Engineer: The target is large ribosomal subunit protein bL9 from Brucella melitensis biotype 2: MEVILLERIGRLGQMGDTVKVKDGYARNFLLPQGKALRANEANKKKFEGQRAQLEAQNLERKNEAQAVADKLNGESFIVVRSAGETGQLYGSVSTRDIAEIITANGFTLHRNQVELNHPIKTIGLHEVSVSLHPEVQVKVMVNIARSTEEAECQAKGEDLTSIEAIYGIEEQPLSEEVFDDEDEAEDQA

The starting design is a 64-residue minibinder: SYYDEQLEALIKKMKKKIKKGELKSISSYPLLYFMKSYIKNKKVSKKLRKKGLKLFKKVAKRLR

Modelled complex:
Amino acid sequence: MEVILLERIGRLGQMGDTVKVKDGYARNFLLPQGKALRANEANKKKFEGQRAQLEAQNLERKNEAQAVADKLNGESFIVVRSAGETGQLYGSVSTRDIAEIITANGFTLHRNQVELNHPIKTIGLHEVSVSLHPEVQVKVMVNIARSTEEAECQAKGEDLTSIEAIYGIEEQPLSEEVFDDEDEAEDQA
Amino acid sequence: SYYDEQLEALIKKMKKKIKKGELKSISSYPLLYFMKSYIKNKKVSKKLRKKGLKLFKKVAKRLR
């Protein structure tokens, strides 16, 4: 089925592109959600008449998503699960579980916005990508532990604040005076 | 670039935590984690990586 994209869709294309997709994808996802129109002459004219409005709406949605992304970016969410001595979970943590936890913390998400290749099956700190808009993705930390005490130990990660961790970042002299006033401003503000 | 925007957002969020006196909260540690990742990423501009590194060092010293 050929469709006209009303927004950028990952690997498919940009707003206004005519692309061929599987019928099921169009009928169950693109068309019902208003992400595309069926490619025919009437809809091509309809799109061209609406292009400026659609572009403005996309920019507005992107900016709204970016505002949420700024708040969500770098946040962590503790998940307490049972695990064996080797750190293997007896179950797993799915996209649904992650979306529910994030939503419980005041960030409304659907599980299809959580990007996982496979359910998580181990304890530890897991970097998870969240797509808030086709052009806006952020990373969050999912901290899976056997207890809240273990989660706190994992989050503190003694390596993050050690001299070795700091020096491991500094491959070349990056120490400059450009940022001194910002440190002082932080104390005053 | 996208990578610059991400590091810049993390820097702003960390600075807000410092202003609020929340630096010792557990939520500061994942911010350090992600900042470290972007500071090491050469797709981020050198100027911004230096800015992030300076803030990272300041925060890491305070958390020790």

How does it sit?

Analyst: Every structure and binding effect here is computed, not measured. The binder's first helix meets the target's D70 to E75 stretch, where a helix ends in a loop. Its second helix sets F34 against target G74 and strand residues E127, K139, V140 and M141. Its third reaches target I166, E170 and L174.

Engineer: Does K13E/K47M improve binding?

Analyst: Binder K13 hydrogen-bonds to the backbone of target D70, K71 and N73 and forms a salt bridge with E75; K47 grazes target F179. The prediction is a regression, with no reliable pose. Placing an acid beside E75 is a plausible cause, though the mutations are not separated.

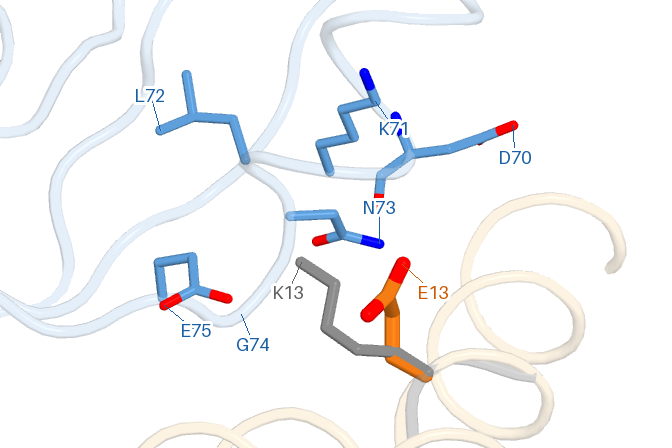
K13E near target D70 to E75, with the old side chain gray, the new one orange and target residues blue. Each close-up shows one of several predicted models, with close polar atoms joined by dashes; some don't hold up in repeat predictions, and the text doesn't count them.

Engineer: Is binding diminished in K36L/K42L/L63I?

Analyst: K36 brushes target A165, while K42 and L63 have no steady partner. Yes, predicted binding is diminished. The mutant's placement is uncertain, and those sparse contacts do not explain the loss.

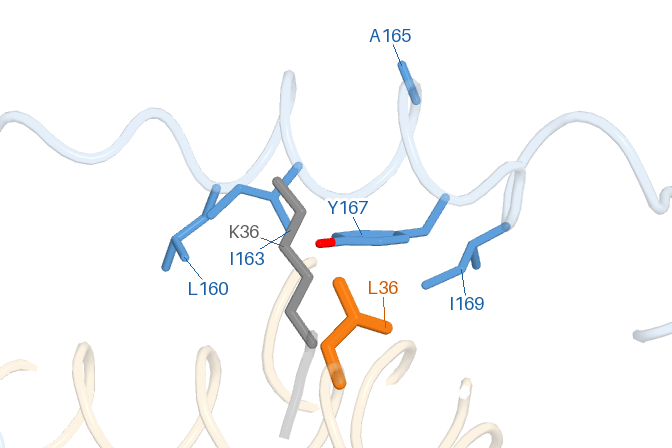
K36L beside target L160, A165 and I169.

Engineer: Would L31Y/Y38Q/K58N make the binder worse or better?

Analyst: L31 rests on target G74, Y38 skims target K139, and K58 makes no lasting contact. Worse, as modelled, with no dependable pose. Tyrosine may be too bulky against the loop, but the other mutations could contribute.

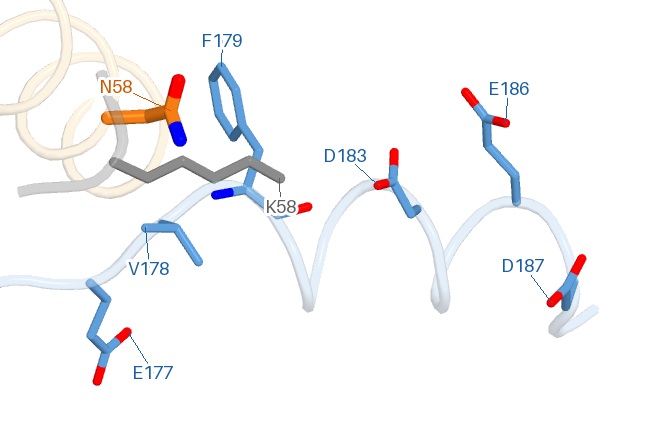
K58N with target F179, D183 and E186.

Engineer: Is I26L/Y33E an improvement?

Analyst: I26 lies against target E152 and A155, and Y33 against target M141. No, a regression is predicted, and no clear arrangement emerges. Glutamate is probably a poor substitute for a ring covering methionine.

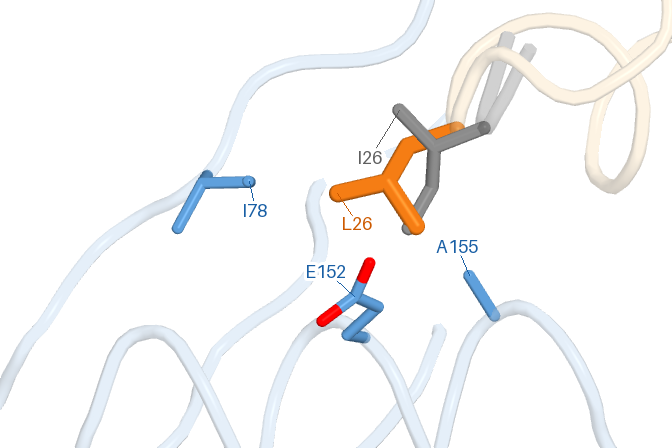
I26L among target I78, E152 and A155.

Engineer: Does K40S/K54S weaken binding?

Analyst: K40 leans on target I169, and K54 just reaches target E176. No, predicted binding is undiminished. S40 only grazes I169, S54 has no steady contact, and a shifted pose brings binder Y2 against target Q137. Neither lysine seems essential, but the starting design remains the current lead.

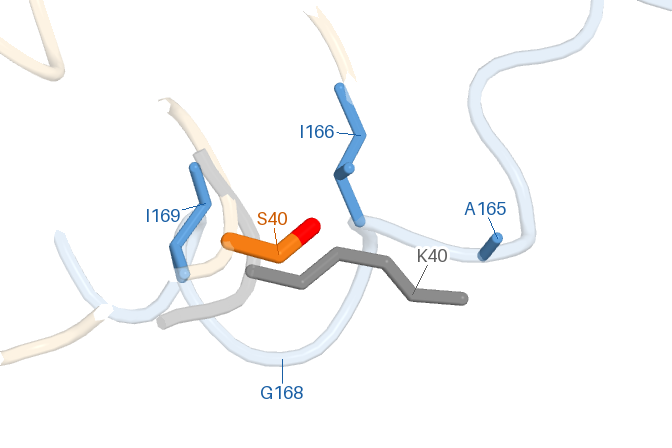
K40S near target I166 and I169.

Engineer: Would K19E/K50N/L53M hurt or help?

Analyst: K19 has no regular partner, K50 rests on target L174, and L53 brushes target E170 and L174. Neither, by prediction. N50 merely skims target D181, while M53 settles against target I166, so one packing contact may replace another. The mutations are not kept.

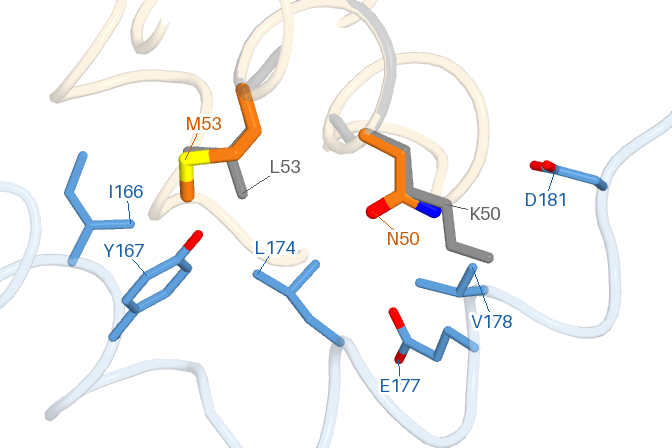
K50N/L53M with target I166, L174 and D181.

Engineer: Does Y29E/F34S/F56L improve binding?

Analyst: Y29 covers target A155 and K156, F34 the target's strand patch, and F56 target I166. No, the computed result is a regression, without a trustworthy pose. Removing these rings together probably strips away too much packing surface.

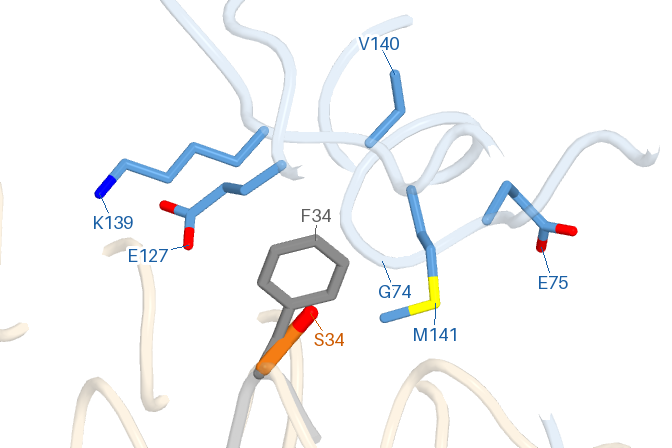
F34S facing target G74, E127 and K139 to M141.

Engineer: Is binding reduced in Q6V/K40R/R49I?

Analyst: Q6 hydrogen-bonds to target N73, K40 meets target I169, and R49 has no steady target contact. Yes, it is predicted to fall, and the placement is unresolved. Valine's side chain cannot hydrogen-bond, which may be part of the cost.

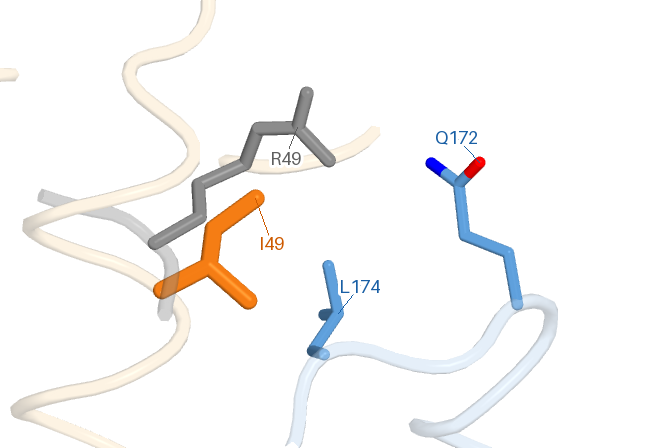
R49I with target Q172 and L174.

Engineer: Would Y2R/K19L/R64Y be worse or better?

Analyst: Y2 hydrogen-bonds to the backbone of target Q137, K19 is unengaged, and R64 grazes target T161 and I163. Neither, in the model. R2 loses that bond, and Y64 lightly touches target K156, E158 and L160. The pose shifts and binder Y33 bonds to target E127, perhaps compensating. The current lead stays.

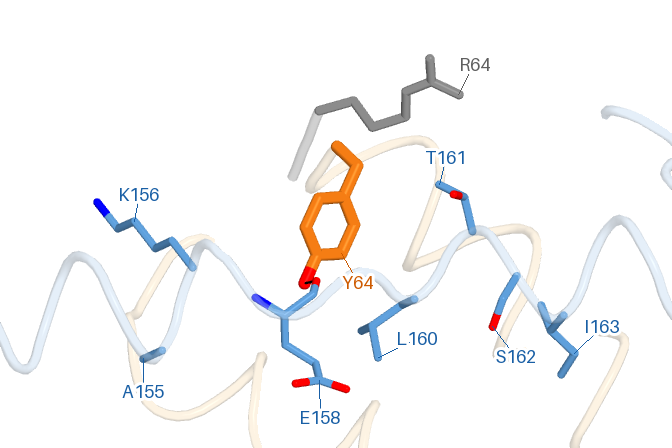
R64Y near target K156, E158 and L160.

Engineer: Does I18V/F34Q/K42Y represent an improvement?

Analyst: Of these, only F34 steadily touches the target, at G74 and the strands. No, predicted binding regresses, with no convincing pose. Polar glutamine likely replaces the ring poorly, although I18V or K42Y could affect the binder's fold.

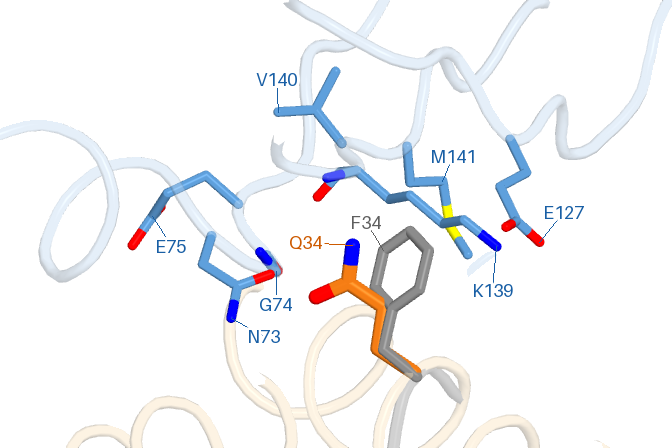
F34Q facing target G74, K139 and M141.

Engineer: Is binding diminished in K15R/K36R/K57R?

Analyst: K15 has no steady partner, K36 brushes target A165, and K57 forms a salt bridge with target E170. No, predicted binding is enhanced, and this mutant becomes the current lead. In a shifted pose, R36 hydrogen-bonds to the backbone of target D159 and lies against I169. R57 bonds to the backbone of target I166 and I169, while R15 stays unengaged. Arginine's broad, flat tip can both donate hydrogen bonds and pack, which may explain the joint gain.

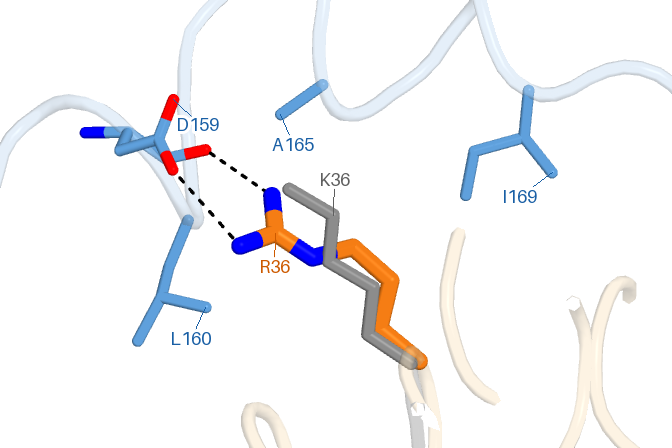
K36R with target D159, A165 and I169.

Engineer: Would adding A9V/P30S/F34I make it worse or better?

Analyst: A9 skims target N73, P30 rests on target S76, and F34 covers the strand patch. Far worse, by prediction, with no reliable placement. Branched isoleucine may be unable to match the ring's flat surface, consistent with the earlier mutants lacking F34.

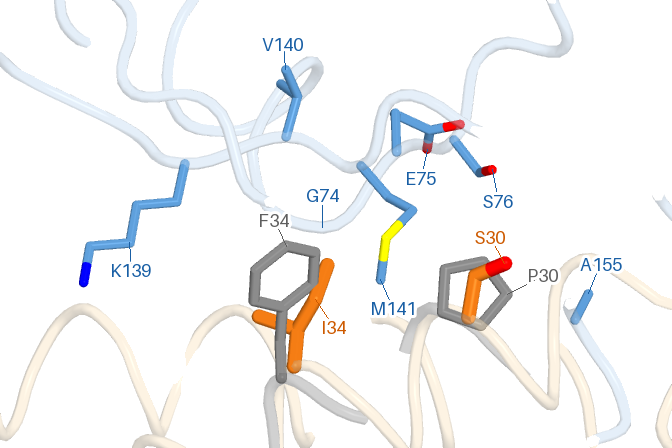
F34I/P30S near target G74, S76 and M141.

Engineer: Does Q6N/A9V/P30S improve on the current lead?

Analyst: Q6 hydrogen-bonds to target N73, with A9 and P30 placed as just described. Yes, a large predicted improvement, and all three mutations are carried forward. The pose shifts: N6 keeps a backbone hydrogen bond with N73 and reaches the backbone of target Q137. V9 nestles against target D70 and N73, and S30 bonds to the backbone of target G74. Together they seem to fit the loop more closely. Since the previous mutant shares A9V/P30S, F34I looks like its liability, though Q6N also differs.

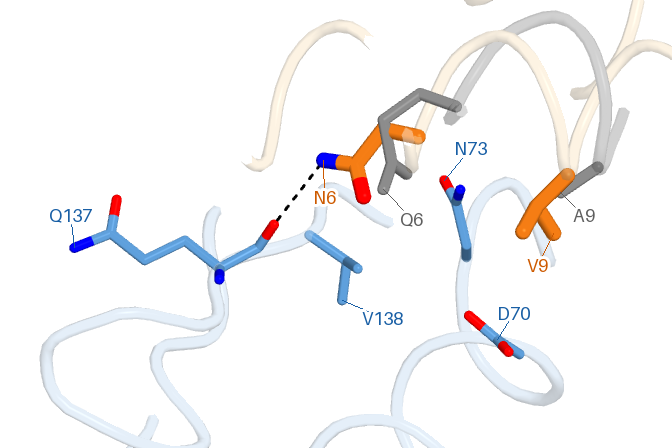
Q6N/A9V beside target D70, N73 and Q137.

Engineer: Does S27K/L31H diminish binding?

Analyst: S27 has no lasting contact, and L31 sits on target G74. No, modelled binding is enhanced, making this the current lead. With another shift in pose, H31 stays on G74 and adds a hydrogen bond to target E75, which K27 only brushes. Histidine plausibly suits this polar edge while being smaller than the tyrosine tried earlier, but its effect is not isolated.

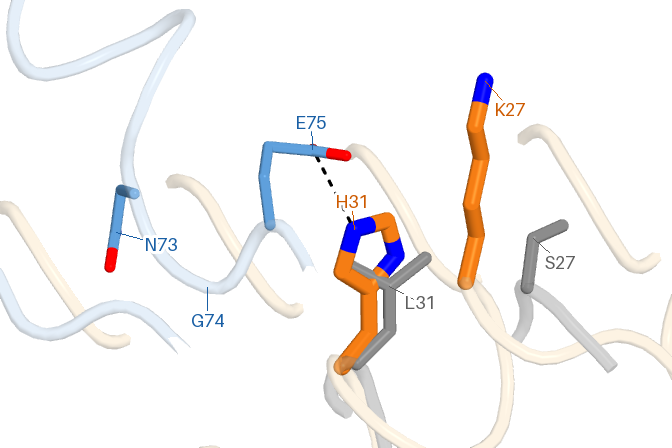
L31H/S27K beside target G74 and E75.

Engineer: Would L32Q/K54M/K58P help or hurt?

Analyst: L32 now lies against target L160, and K54 grazes target E182. K58 bonds to the backbone of target D183 and rests on E184. It is predicted to hurt badly, leaving no credible pose. Proline probably disrupts the third helix, and glutamine may spoil the contact between leucines.

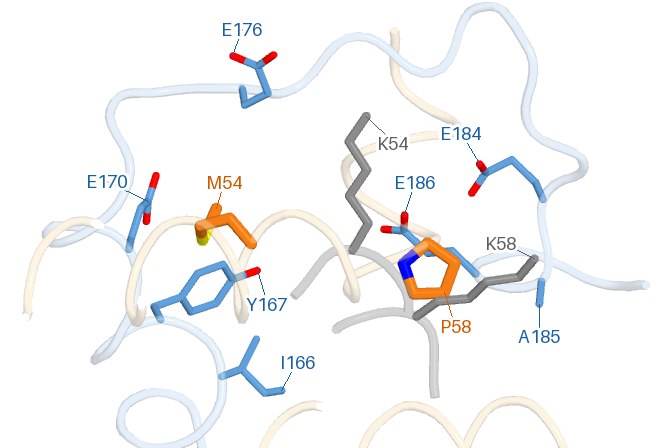
K54M/K58P with target Y167, E170 and E184.

Engineer: Is E5D/K13R/K27E an improvement?

Analyst: E5 sits near the like-charged target D70, K13 holds the target's loop backbone and E75, and K27 skims E75. No, a large regression is predicted. R13 keeps lysine's bonds, D5 grazes target Q66, and E27 remains at the fringe of E75. However, binder L10 loses target N73, and R57 loses target I166. Repulsion between E27 and E75 may contribute, but the contacts do not fully explain so large a drop.

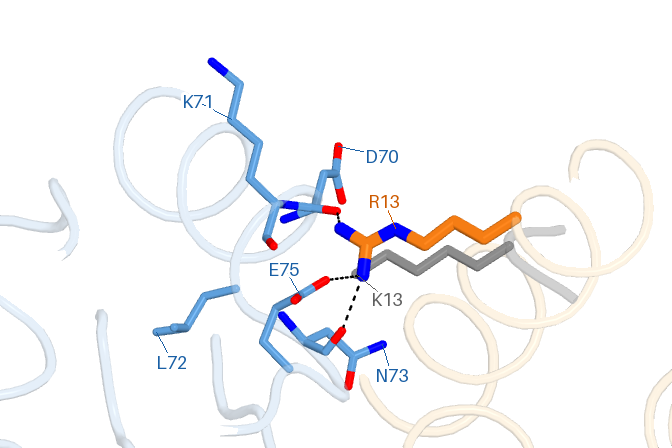
K13R against target D70, K71, N73 and E75.

Engineer: Which design comes out best overall?

Analyst: The one carrying Q6N/A9V/K15R/S27K/P30S/L31H/K36R/K57R, which has a confidently modelled interface and is predicted to bind far better than the start: SYYDENLEVLIKKMRKKIKKGELKSIKSYSHLYFMRSYIKNKKVSKKLRKKGLKLFRKVAKRLR

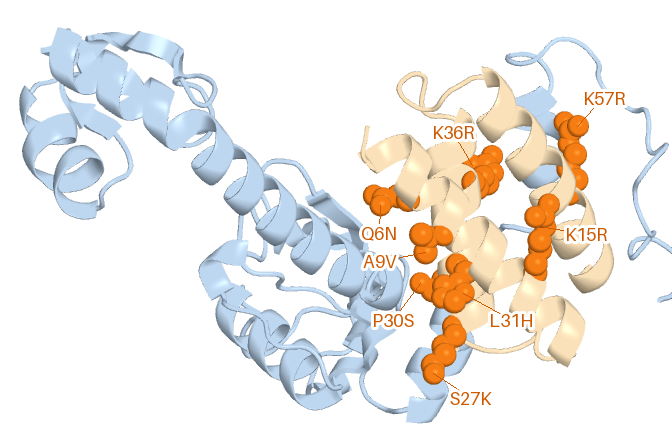
The final complex, with the target pale blue, the binder pale orange and mutated side chains as orange spheres.

Engineer: What does this target want from a binder?

Analyst: Along the target's D70 to E75 stretch, the predictions favor hydrogen bonding and compact packing from binder N6, V9, K13, S30 and H31. On the target's strands, they favor aromatic rings at binder positions 33 and 34. Around target L160 to I169, they favor nonpolar L32 and arginines at 36 and 57 that reach the backbone.

They disfavor mutants that replace F34, put acids at binder positions 13 or 27 near target E75, trade the second helix's packing residues for glutamate or glutamine, or insert proline into the third helix. Because every mutant combines mutations, each preference at a single position remains an inference.